# Editing a minibinder against a bacteriophytochrome GAF domain

Our target is the GAF domain of the bacteriophytochrome from Xanthomonas campestris pv. campestris.

Target sequence: RVAKGLRSLIGFDRVMIYRFDEEWNGDIIAEARKPELEAYLGLHYPASDIPAQARALYLRNRVRQIADVGYQPSPIQPTVHPQLGTPVDLSDVSLRSVSPVHLEYLANMGVTATLVASIVVNDALWGLISCHHYSPHFTNHAMRDVTDAVARTLA

Starting minibinder, 69 residues: GYHLDDIDVFMVTDDKGNALYILHRFGSSEWLGFFKIDGRYGHRIFSSLDDILRYFNLVKDDLEPIWDN

Predicted complex (target, then binder):
């Protein structure tokens, strides 16, 4: 339900809810996607995909995006507060916090853009809202705020 | 905190591309509205469904429940 509503609003090709177990393995427990895409619902991911250093960062940096995995200056089209001023750097930091195995999965799947929001329960990372797009897709500050609000309401 | 069986989602759309989604966990006093209106995204927490309806000038019959595929 939530994944379907969020996907419809922010326009990603796939929206998933990713849940961590007690050993920090991940499960896809909800998914909304274009009909032609292969379903990821019910897949399991090892804890090494999102190591402890990335998980700690996700508690502090709750919303992350990659507008275009090509890392070219022209994709930097942010809606940010003047104080922040450097959305490209934030995108690069978010990429550096993702495990090499997860980055390889994104490349092999042809995923071009991502948006990820942390679901935090009792100051611990419970799961993620993970959005994938198969062409460049820019999210402004308001779209990221909506995604964060949904993640906080799920918590 | 789980998103599954205790969460309801409703939608309202129009022919201009505007959309409102309403998310509520059963038993919670918080009702999340998340929306795109006139190309602008926004969200707001409400205390009840009636507050959402008044804020957006809607009636209950305007709401469509969202079901899983």
């Amino acid at each position: 339900r939530v994944a379907k509503g969020l996907r419809s609003l922010i326009g990603f090709d796939r929206v998933m809810i990713y849940r961590f177990d007690e050993e920090w393995n991940g499960d896809i427990i909800a998914e909304a996607r274009k009909p032609e895409l292969e379903a990821y619902l019910g897949l399991h991911y090892p804890a090494s995909d999102i190591p402890a250093q990335a998980r700690a960062l996700y508690l502090r940096n709750r919303v992350r995006q990659i507008a275009d995995v090509g890392y070219q200056p022209s994709p930097i089209q942010p809606t940010v507060h003047p104080q922040l001023g450097t959305p490209v750097d934030l995108s690069d930091v978010s990429l550096r916090s993702v495990s090499p195995v997860h980055l390889e999965y994104l490349a092999n799947m042809g995923v071009t853009a991502t948006l990820v929001a942390s679901i935090v329960v009792n100051d611990a990372l419970w799961g993620l809202i993970s959005c994938h797009h198969y062409s460049p897709h820019f999210t402004n500050h308001a779209m990221r705020d909506v995604t964060d609000a949904v993640a906080r309401t799920l918590a | 905190g789980y998103h599954l069986d205790d969460i309801d989602v409703f939608m309202v759309t129009d022919d201009k591309g505007n959309a409102l989604y309403i998310l509520h966990r059963f038993g919670s006093s918080e009702w999340l509205g998340f929306f795109k209106i006139d190309g602008r995204y926004g969200h707001r927490i409400f205390s009840s469904l009636d507050d959402i309806l008044r804020y957006f000038n809607l009636v209950k019959d305007d709401l469509e429940p969202i079901w899983d595929n």

Every structure and outcome here is a computer prediction, and none has been measured at the bench.

## Round 1: Y to F at position 2, Y to L at position 21

We begin by replacing two binder tyrosines, and predicted binding is reduced. In the starting design, Y2 rests against the target's W126, and Y21 against its G5 and L9. Afterward, the model cannot place the binder reliably. Losing a hydroxyl at one site or a whole ring at the other could matter, but we cannot separate them. The start remains our working design, the one each new edit is made on.

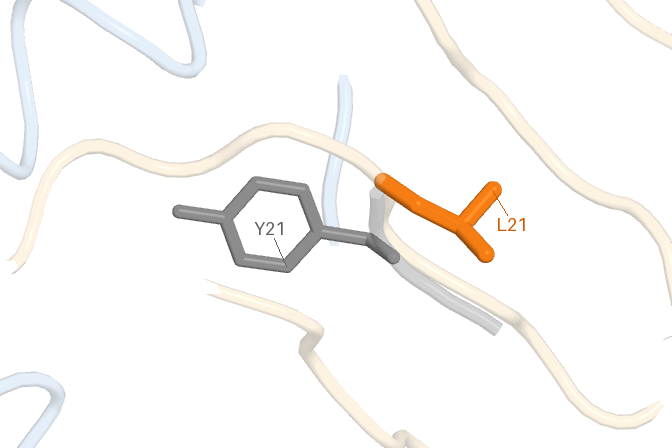
Y to L at position 21, with the old binder overlaid on the new pose, the old side chain gray and the new orange; target residues, blue in close-ups, are too distant to draw here. Throughout, dashed lines are the polar contacts of just the one model drawn; the text goes by what most predictions agree on, which may be fewer bonds.

## Round 2: G to A at position 42, I to W at position 66

Enlarging both residues is computed to be unfavorable. The binder's G42 only grazes target V146, while its I66 lies against target R1 and K4. Added bulk may be hard to accommodate, though the variant has no dependable pose in which to check.

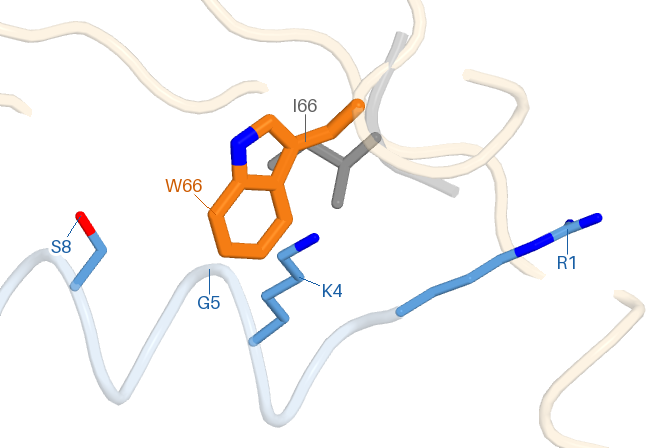
I to W at position 66, with target R1, K4, G5 and S8.

## Round 3: H to G at position 3, I to E at position 7

With G3 and E7, the design is less likely to bind, by the model. Both original residues brush target L154, and I7 also skims target R1 and V2. Such light contacts hardly explain why the pose becomes uncertain. Perhaps glycine loosens the loop, or glutamate sits badly near hydrophobic side chains.

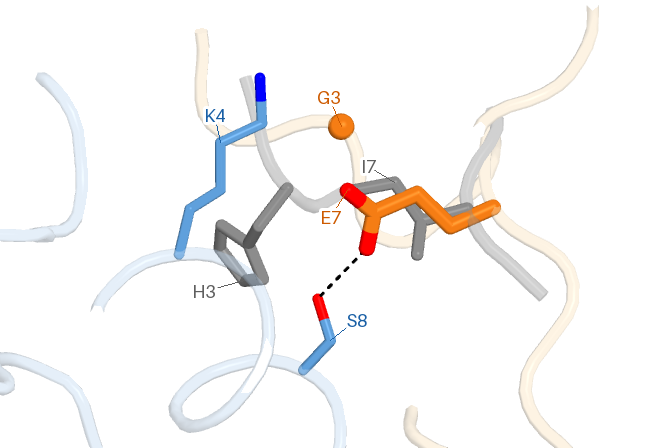
I to E at position 7 and H to G at position 3, with the old binder overlaid on the new pose, beside target K4 and S8.

## Round 4: L to Y at position 32

This single edit gives a poorer predicted binder. From the binder's third strand, L32 meets A149, V150 and T153 on a target helix. With tyrosine, no convincing arrangement emerges. That largely nonpolar patch seems to suit a compact leucine better than a long aromatic side chain.

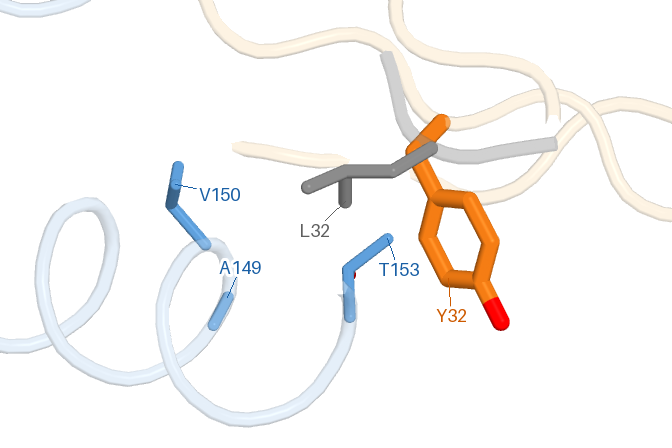
L to Y at position 32, with target A149, V150 and T153.

## Round 5: V to W at position 9, D to W at position 68

Now we add two tryptophans, and the result is expected to be a weaker binder. The binder's V9 nestles against target R1 and V2, and its D68 hydrogen bonds to the backbone of R1. The variant has no trustworthy pose. Crowding and the loss of that hydrogen bond are both plausible causes.

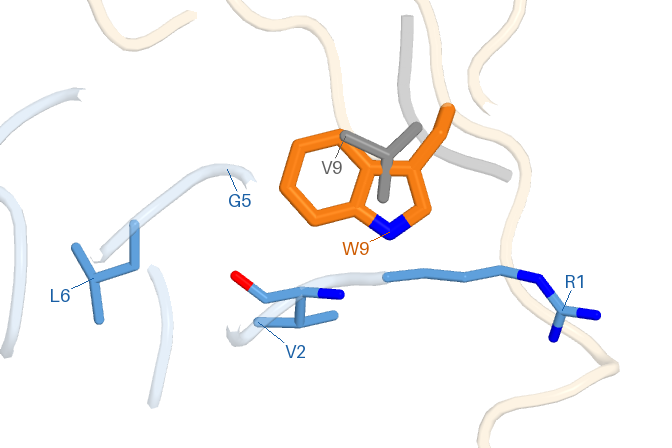
V to W at position 9, with target R1, V2, G5 and L6.

## Round 6: Y to Q at position 41

Glutamine here reduces predicted binding. On the binder's fourth strand, Y41 does two jobs: it covers target L9, I10, A142 and M143, and it hydrogen bonds to the backbone of L9. Glutamine can make hydrogen bonds but lacks the broad ring, which is probably why the model no longer settles on a pose. We are still working from the start.

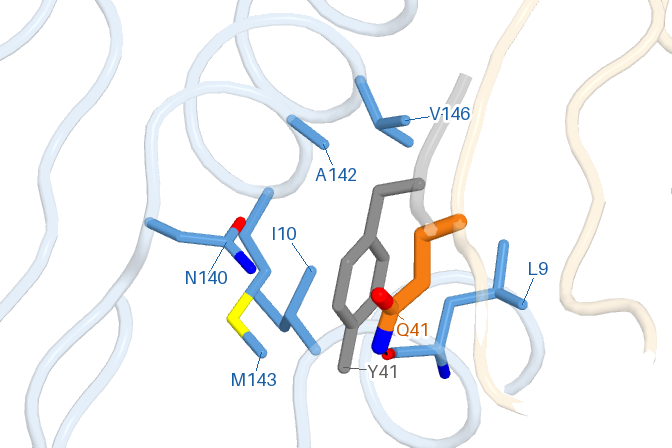
Y to Q at position 41, with target L9, I10, N140, A142, M143 and V146.

## Round 7: A to K at position 19, W to V at position 67

With K19 and V67, predicted binding is improved. The binder's A19 scarcely reaches target L9, whereas the longer lysine hydrogen bonds to both the backbone and side chain of target S8. Position 67 makes only glancing contact before and after. Elsewhere, binder Y21 gains a hydrogen bond to target S8, and binder K36 leaves target L9. The new bonds offer a reasonable explanation, although neither edit is tested alone. Both enter the working design.

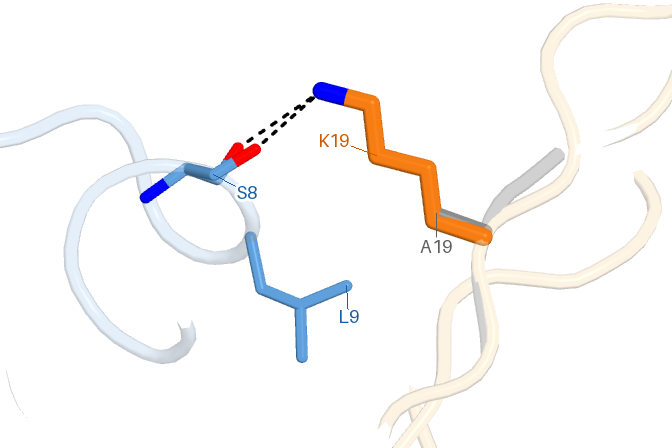
A to K at position 19, with target S8 and L9.

## Round 8: F to A at position 34, F to W at position 35

These neighboring edits are computed to be slightly favorable. Alanine gives up most of the contact that F34 makes with target L9, V146 and V150, and W35 merely brushes L9, as F35 does. Those changes do not explain a gain. Possibly the binder settles differently, since its I7, M11 and K19 now meet target L154, G5 and L9, respectively, while its Y21 loses the bond to S8. We carry both edits forward.

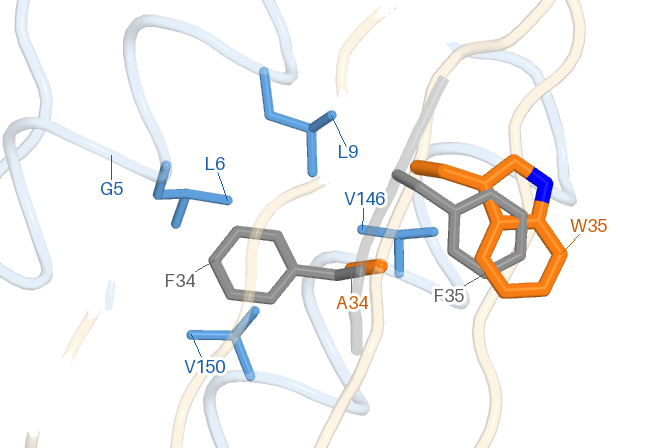
F to A at position 34 and F to W at position 35, with target G5, L6, L9, V146 and V150.

## Round 9: L to V at position 4, I to F at position 66

These two loop edits make a poorer predicted binder. The binder's L4 reaches target I17 and I29, but the shorter valine meets W126 instead. F66 keeps the contacts with target R1 and K4 and adds G5. New hydrogen bonds appear elsewhere, while binder H43 loses target V146. The lost hydrophobic contacts may outweigh the additions, and we keep neither edit.

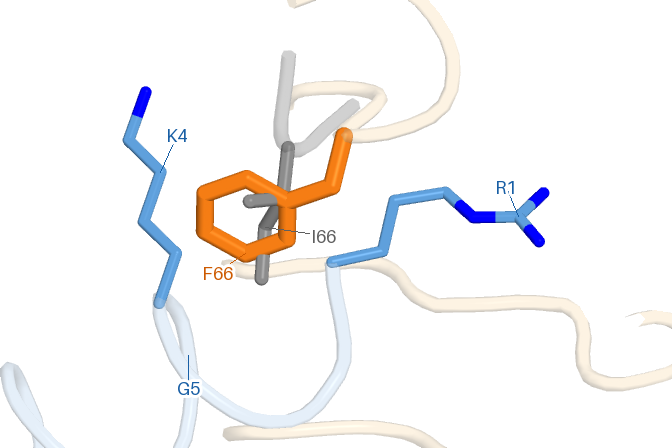
I to F at position 66, with target R1, K4 and G5.

## Round 10: I to F at position 7, Y to L at position 21

Adding one ring and removing another leaves predicted binding essentially unchanged. The binder's F7 trades target V2 for T153, retains L154, and makes a backbone hydrogen bond to R1. Its L21 still covers target G5 and L9, but loses the tyrosine's contacts with V2 and L6, including a hydrogen bond to the V2 backbone. A gain and a loss may be cancelling. The working design stays as it is.

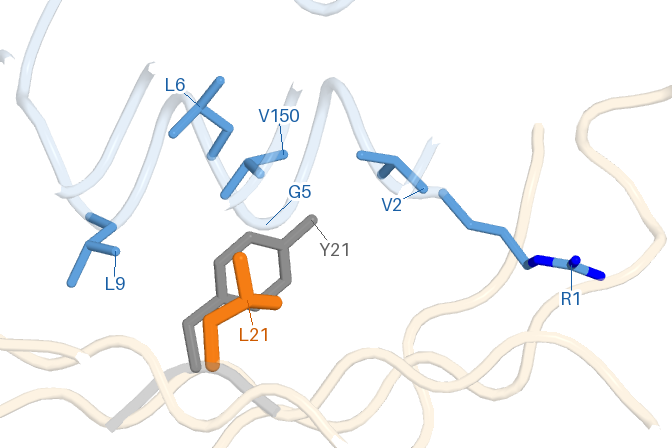
Y to L at position 21, with target R1, V2, G5, L6, L9 and V150.

## Round 11: I to V at position 66

Trimming this side chain is computed to be about neutral. Valine lies against target R1 and K4 just as isoleucine does, so the extra carbon appears dispensable. Some contacts shift elsewhere without net benefit, and we do not adopt the edit here.

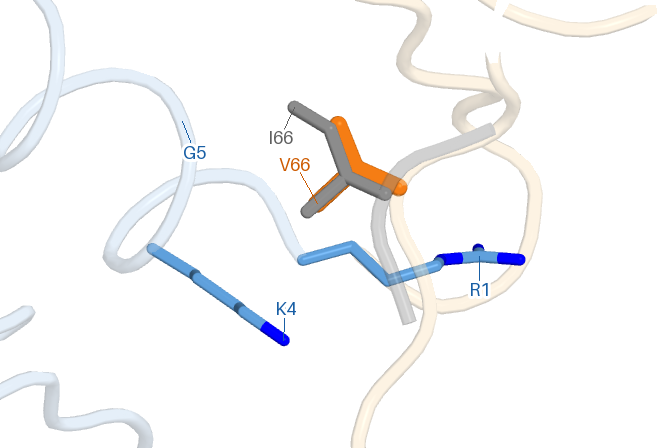
I to V at position 66, with target R1, K4 and G5.

## Round 12: Y to E at position 21

With glutamate here, predicted binding is greatly reduced. The binder's Y21 spreads across target V2, G5, L6 and L9 and hydrogen bonds to the V2 backbone. The variant cannot be placed with confidence. Leucine was tolerated alongside F7, so the likely problem is burying a charge against this nonpolar face. We keep tyrosine.

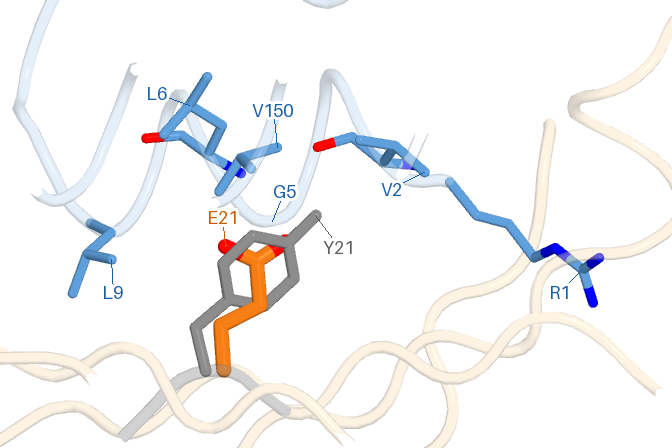
Y to E at position 21, with target R1, V2, G5, L6, L9 and V150.

## Round 13: Y to F at position 2, K to T at position 19

The design with F2 and T19 is expected to be a weaker binder. The ring at position 2 moves from target V121 toward W126 and L154, keeping A155. Threonine preserves the contact with target L9 but loses both of the lysine's hydrogen bonds to S8. That fits the idea that reach matters at position 19, though F2 may share the blame. Neither edit stays.

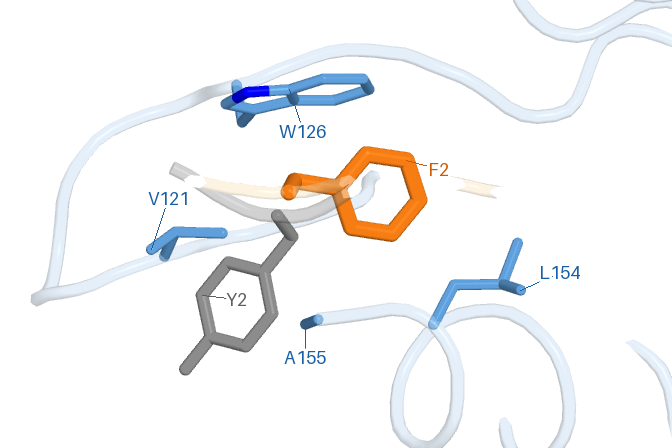
Y to F at position 2, with target V121, W126, L154 and A155.

## Round 14: R to Y at position 25, H to R at position 43

After these edits, the design is far less likely to bind, by the model. The binder's R25 hydrogen bonds to the backbone of target L154, and its H43 fits against target D145, V146 and A149. No reliable pose survives. Tyrosine may miss the backbone bond, or arginine may fit poorly where the compact histidine sits, even with an aspartate nearby. We retain both originals.

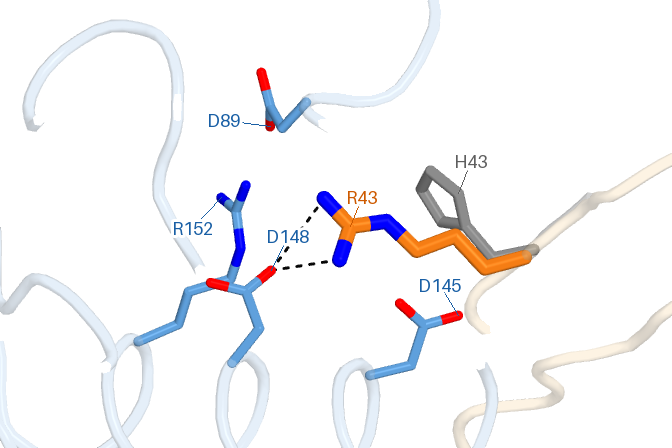
H to R at position 43, with the old binder overlaid on the new pose, beside target D89, D145, D148 and R152.

## Round 15: D to Y at position 68, N to D at position 69

Changing the binder's last two residues leaves predicted binding about the same. Y68 leans on target R1 in place of the aspartate's hydrogen bond to its backbone. D69 forms a salt bridge with target K4, where asparagine has no lasting contact. A salt bridge at a flexible chain end may be worth little, and we leave this pair behind.

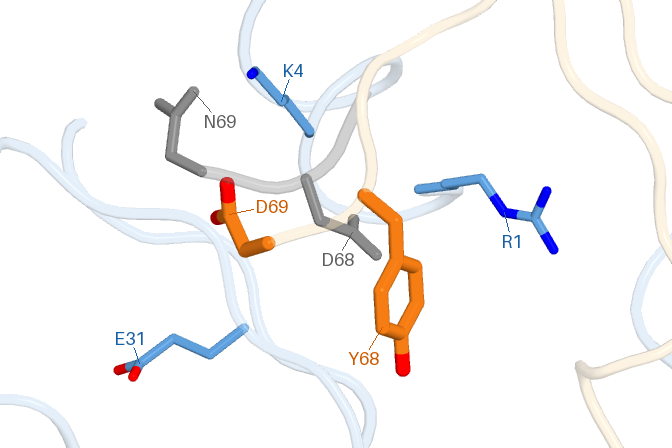
D to Y at position 68 and N to D at position 69, with target R1, K4 and E31.

## Round 16: M to Q at position 11, L to F at position 32

This pair is computed to be unfavorable. The binder's M11 covers target G5, while the more polar glutamine only grazes S8. F32 meets the same target residues as leucine, A149, V150 and T153, but binder L4 loses target I17 and binder Y21 loses its packing against target V2. As in round 4, a ring at position 32 may fit poorly, although Q11 could also be responsible. We keep neither.

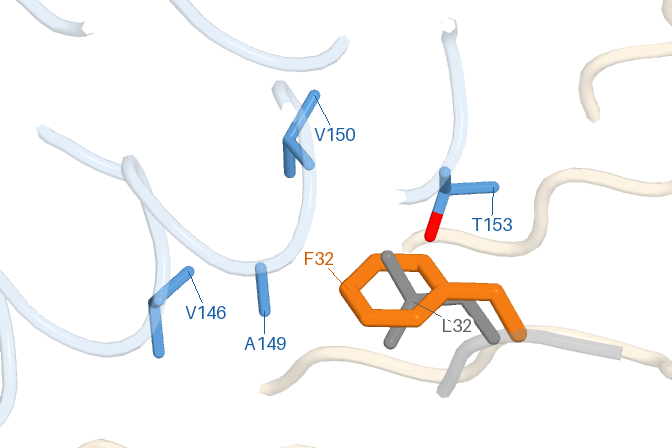
L to F at position 32, with target V146, A149, V150 and T153.

## Round 17: D to Q at position 68

With glutamine here, predicted binding is effectively unchanged. Q68 preserves the hydrogen bond to the backbone of target R1 and also rests against that residue. The negative charge at this position therefore seems unnecessary, but with no clear gain, the working design keeps D68.

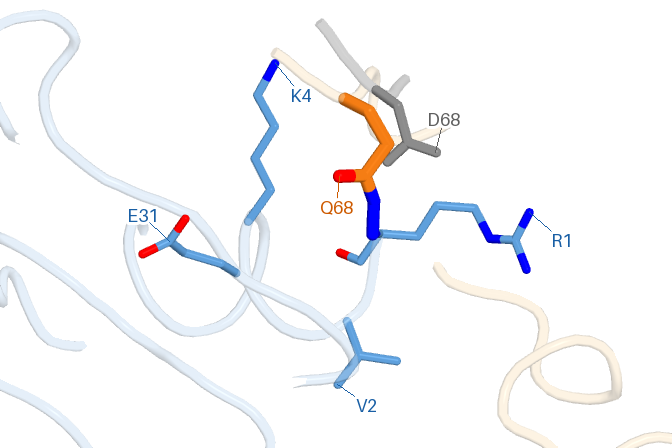
D to Q at position 68, with target R1, V2, K4 and E31.

## Round 18: L to D at position 4, I to V at position 66

Together, D4 and V66 give a better predicted binder. Position 4 leaves target I17 and I29 and engages R1 through a salt bridge and a backbone hydrogen bond. Meanwhile, binder Y2 settles onto target I29, W126 and L154, perhaps making up for the departed leucine. V66 keeps the contacts with target R1 and K4. Because that edit alone was neutral in round 11, the aspartate probably drives the gain. Both join the working design.

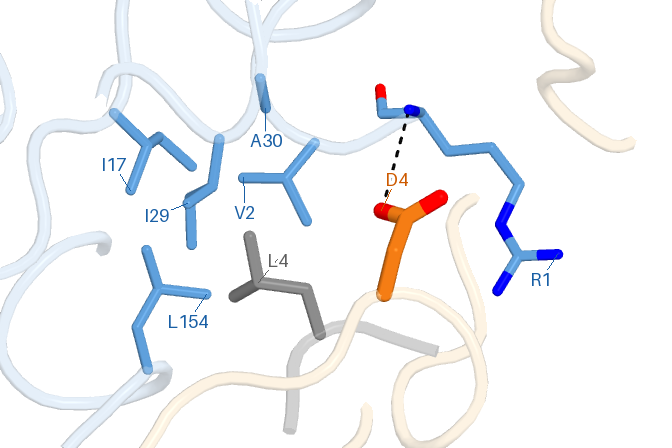
L to D at position 4, with target R1, V2, I17, I29, A30 and L154.

## Round 19: I to F at position 7

Phenylalanine, now introduced alone, improves predicted binding. It keeps the isoleucine's backbone hydrogen bond to target R1 and contact with V2, and extends to T153 and L154. Binder D4 gains a hydrogen bond to the target's V2 backbone, though binder L23 loses target V150. The larger ring appears to bridge the two target helices. This also suggests that L21 masked a benefit in round 10, although the surrounding sequence differed. We keep F7.

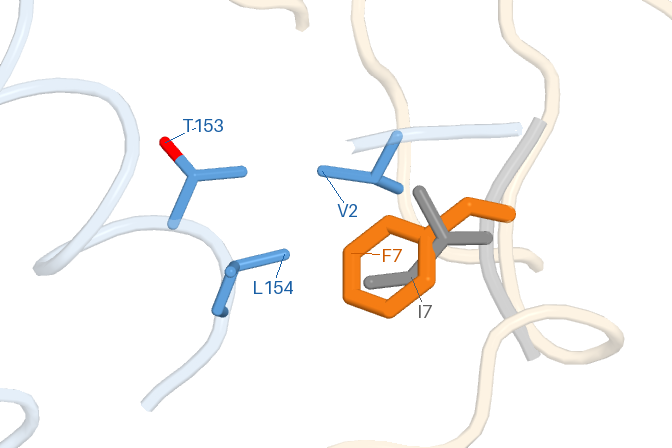
I to F at position 7, with target V2, T153 and L154.

## The resulting design

Our best design overall is the working design after round 19: GYHDDDFDVFMVTDDKGNKLYILHRFGSSEWLGAWKIDGRYGHRIFSSLDDILRYFNLVKDDLEPVVDN

It carries L to D at position 4, I to F at position 7, A to K at position 19, F to A at position 34, F to W at position 35, I to V at position 66 and W to V at position 67. It is a far better predicted binder than the start, though confidence in its modelled interface is only moderate.

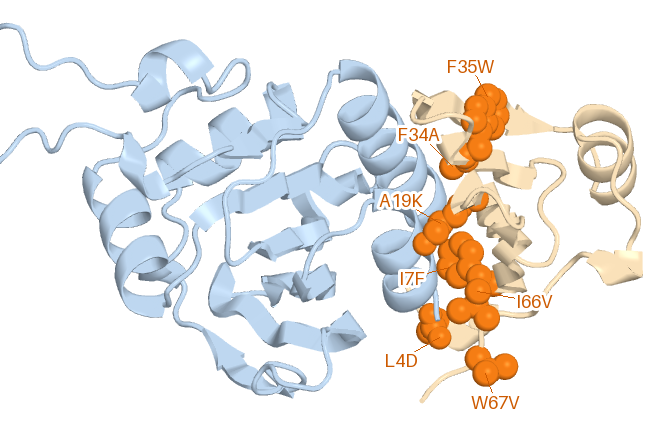
The whole final complex, with the target pale blue, the binder pale orange, and side chains that differ from the start as orange spheres.

## What this target wants from a binder

So what should we take away? The predictions favor strands that lay nonpolar side chains across two target helices, one spanning V2 to I10 and the other A142 to L154. On the binder, that means phenylalanine at position 7, a compact leucine at 32, and tyrosines at 21 and 41, which combine broad contact with hydrogen bonds to the target backbone.

Around that core, they favor polar groups that reach a partner: binder D4 for target R1, and binder K19 for target S8. The binder's R25 and H43 also look worth preserving, although they were only changed together. Its tail is more forgiving, accepting isoleucine or valine at position 66 and aspartate or glutamine at 68.

The predictions argue against a negative charge at position 21, glutamine at 41 and tyrosine at 32. Paired edits also cast doubt on glutamate at 7 and on large rings at 9 and 66. Extra bulk seems to pay where it reaches more hydrophobic surface while leaving the neighboring hydrogen bonds intact.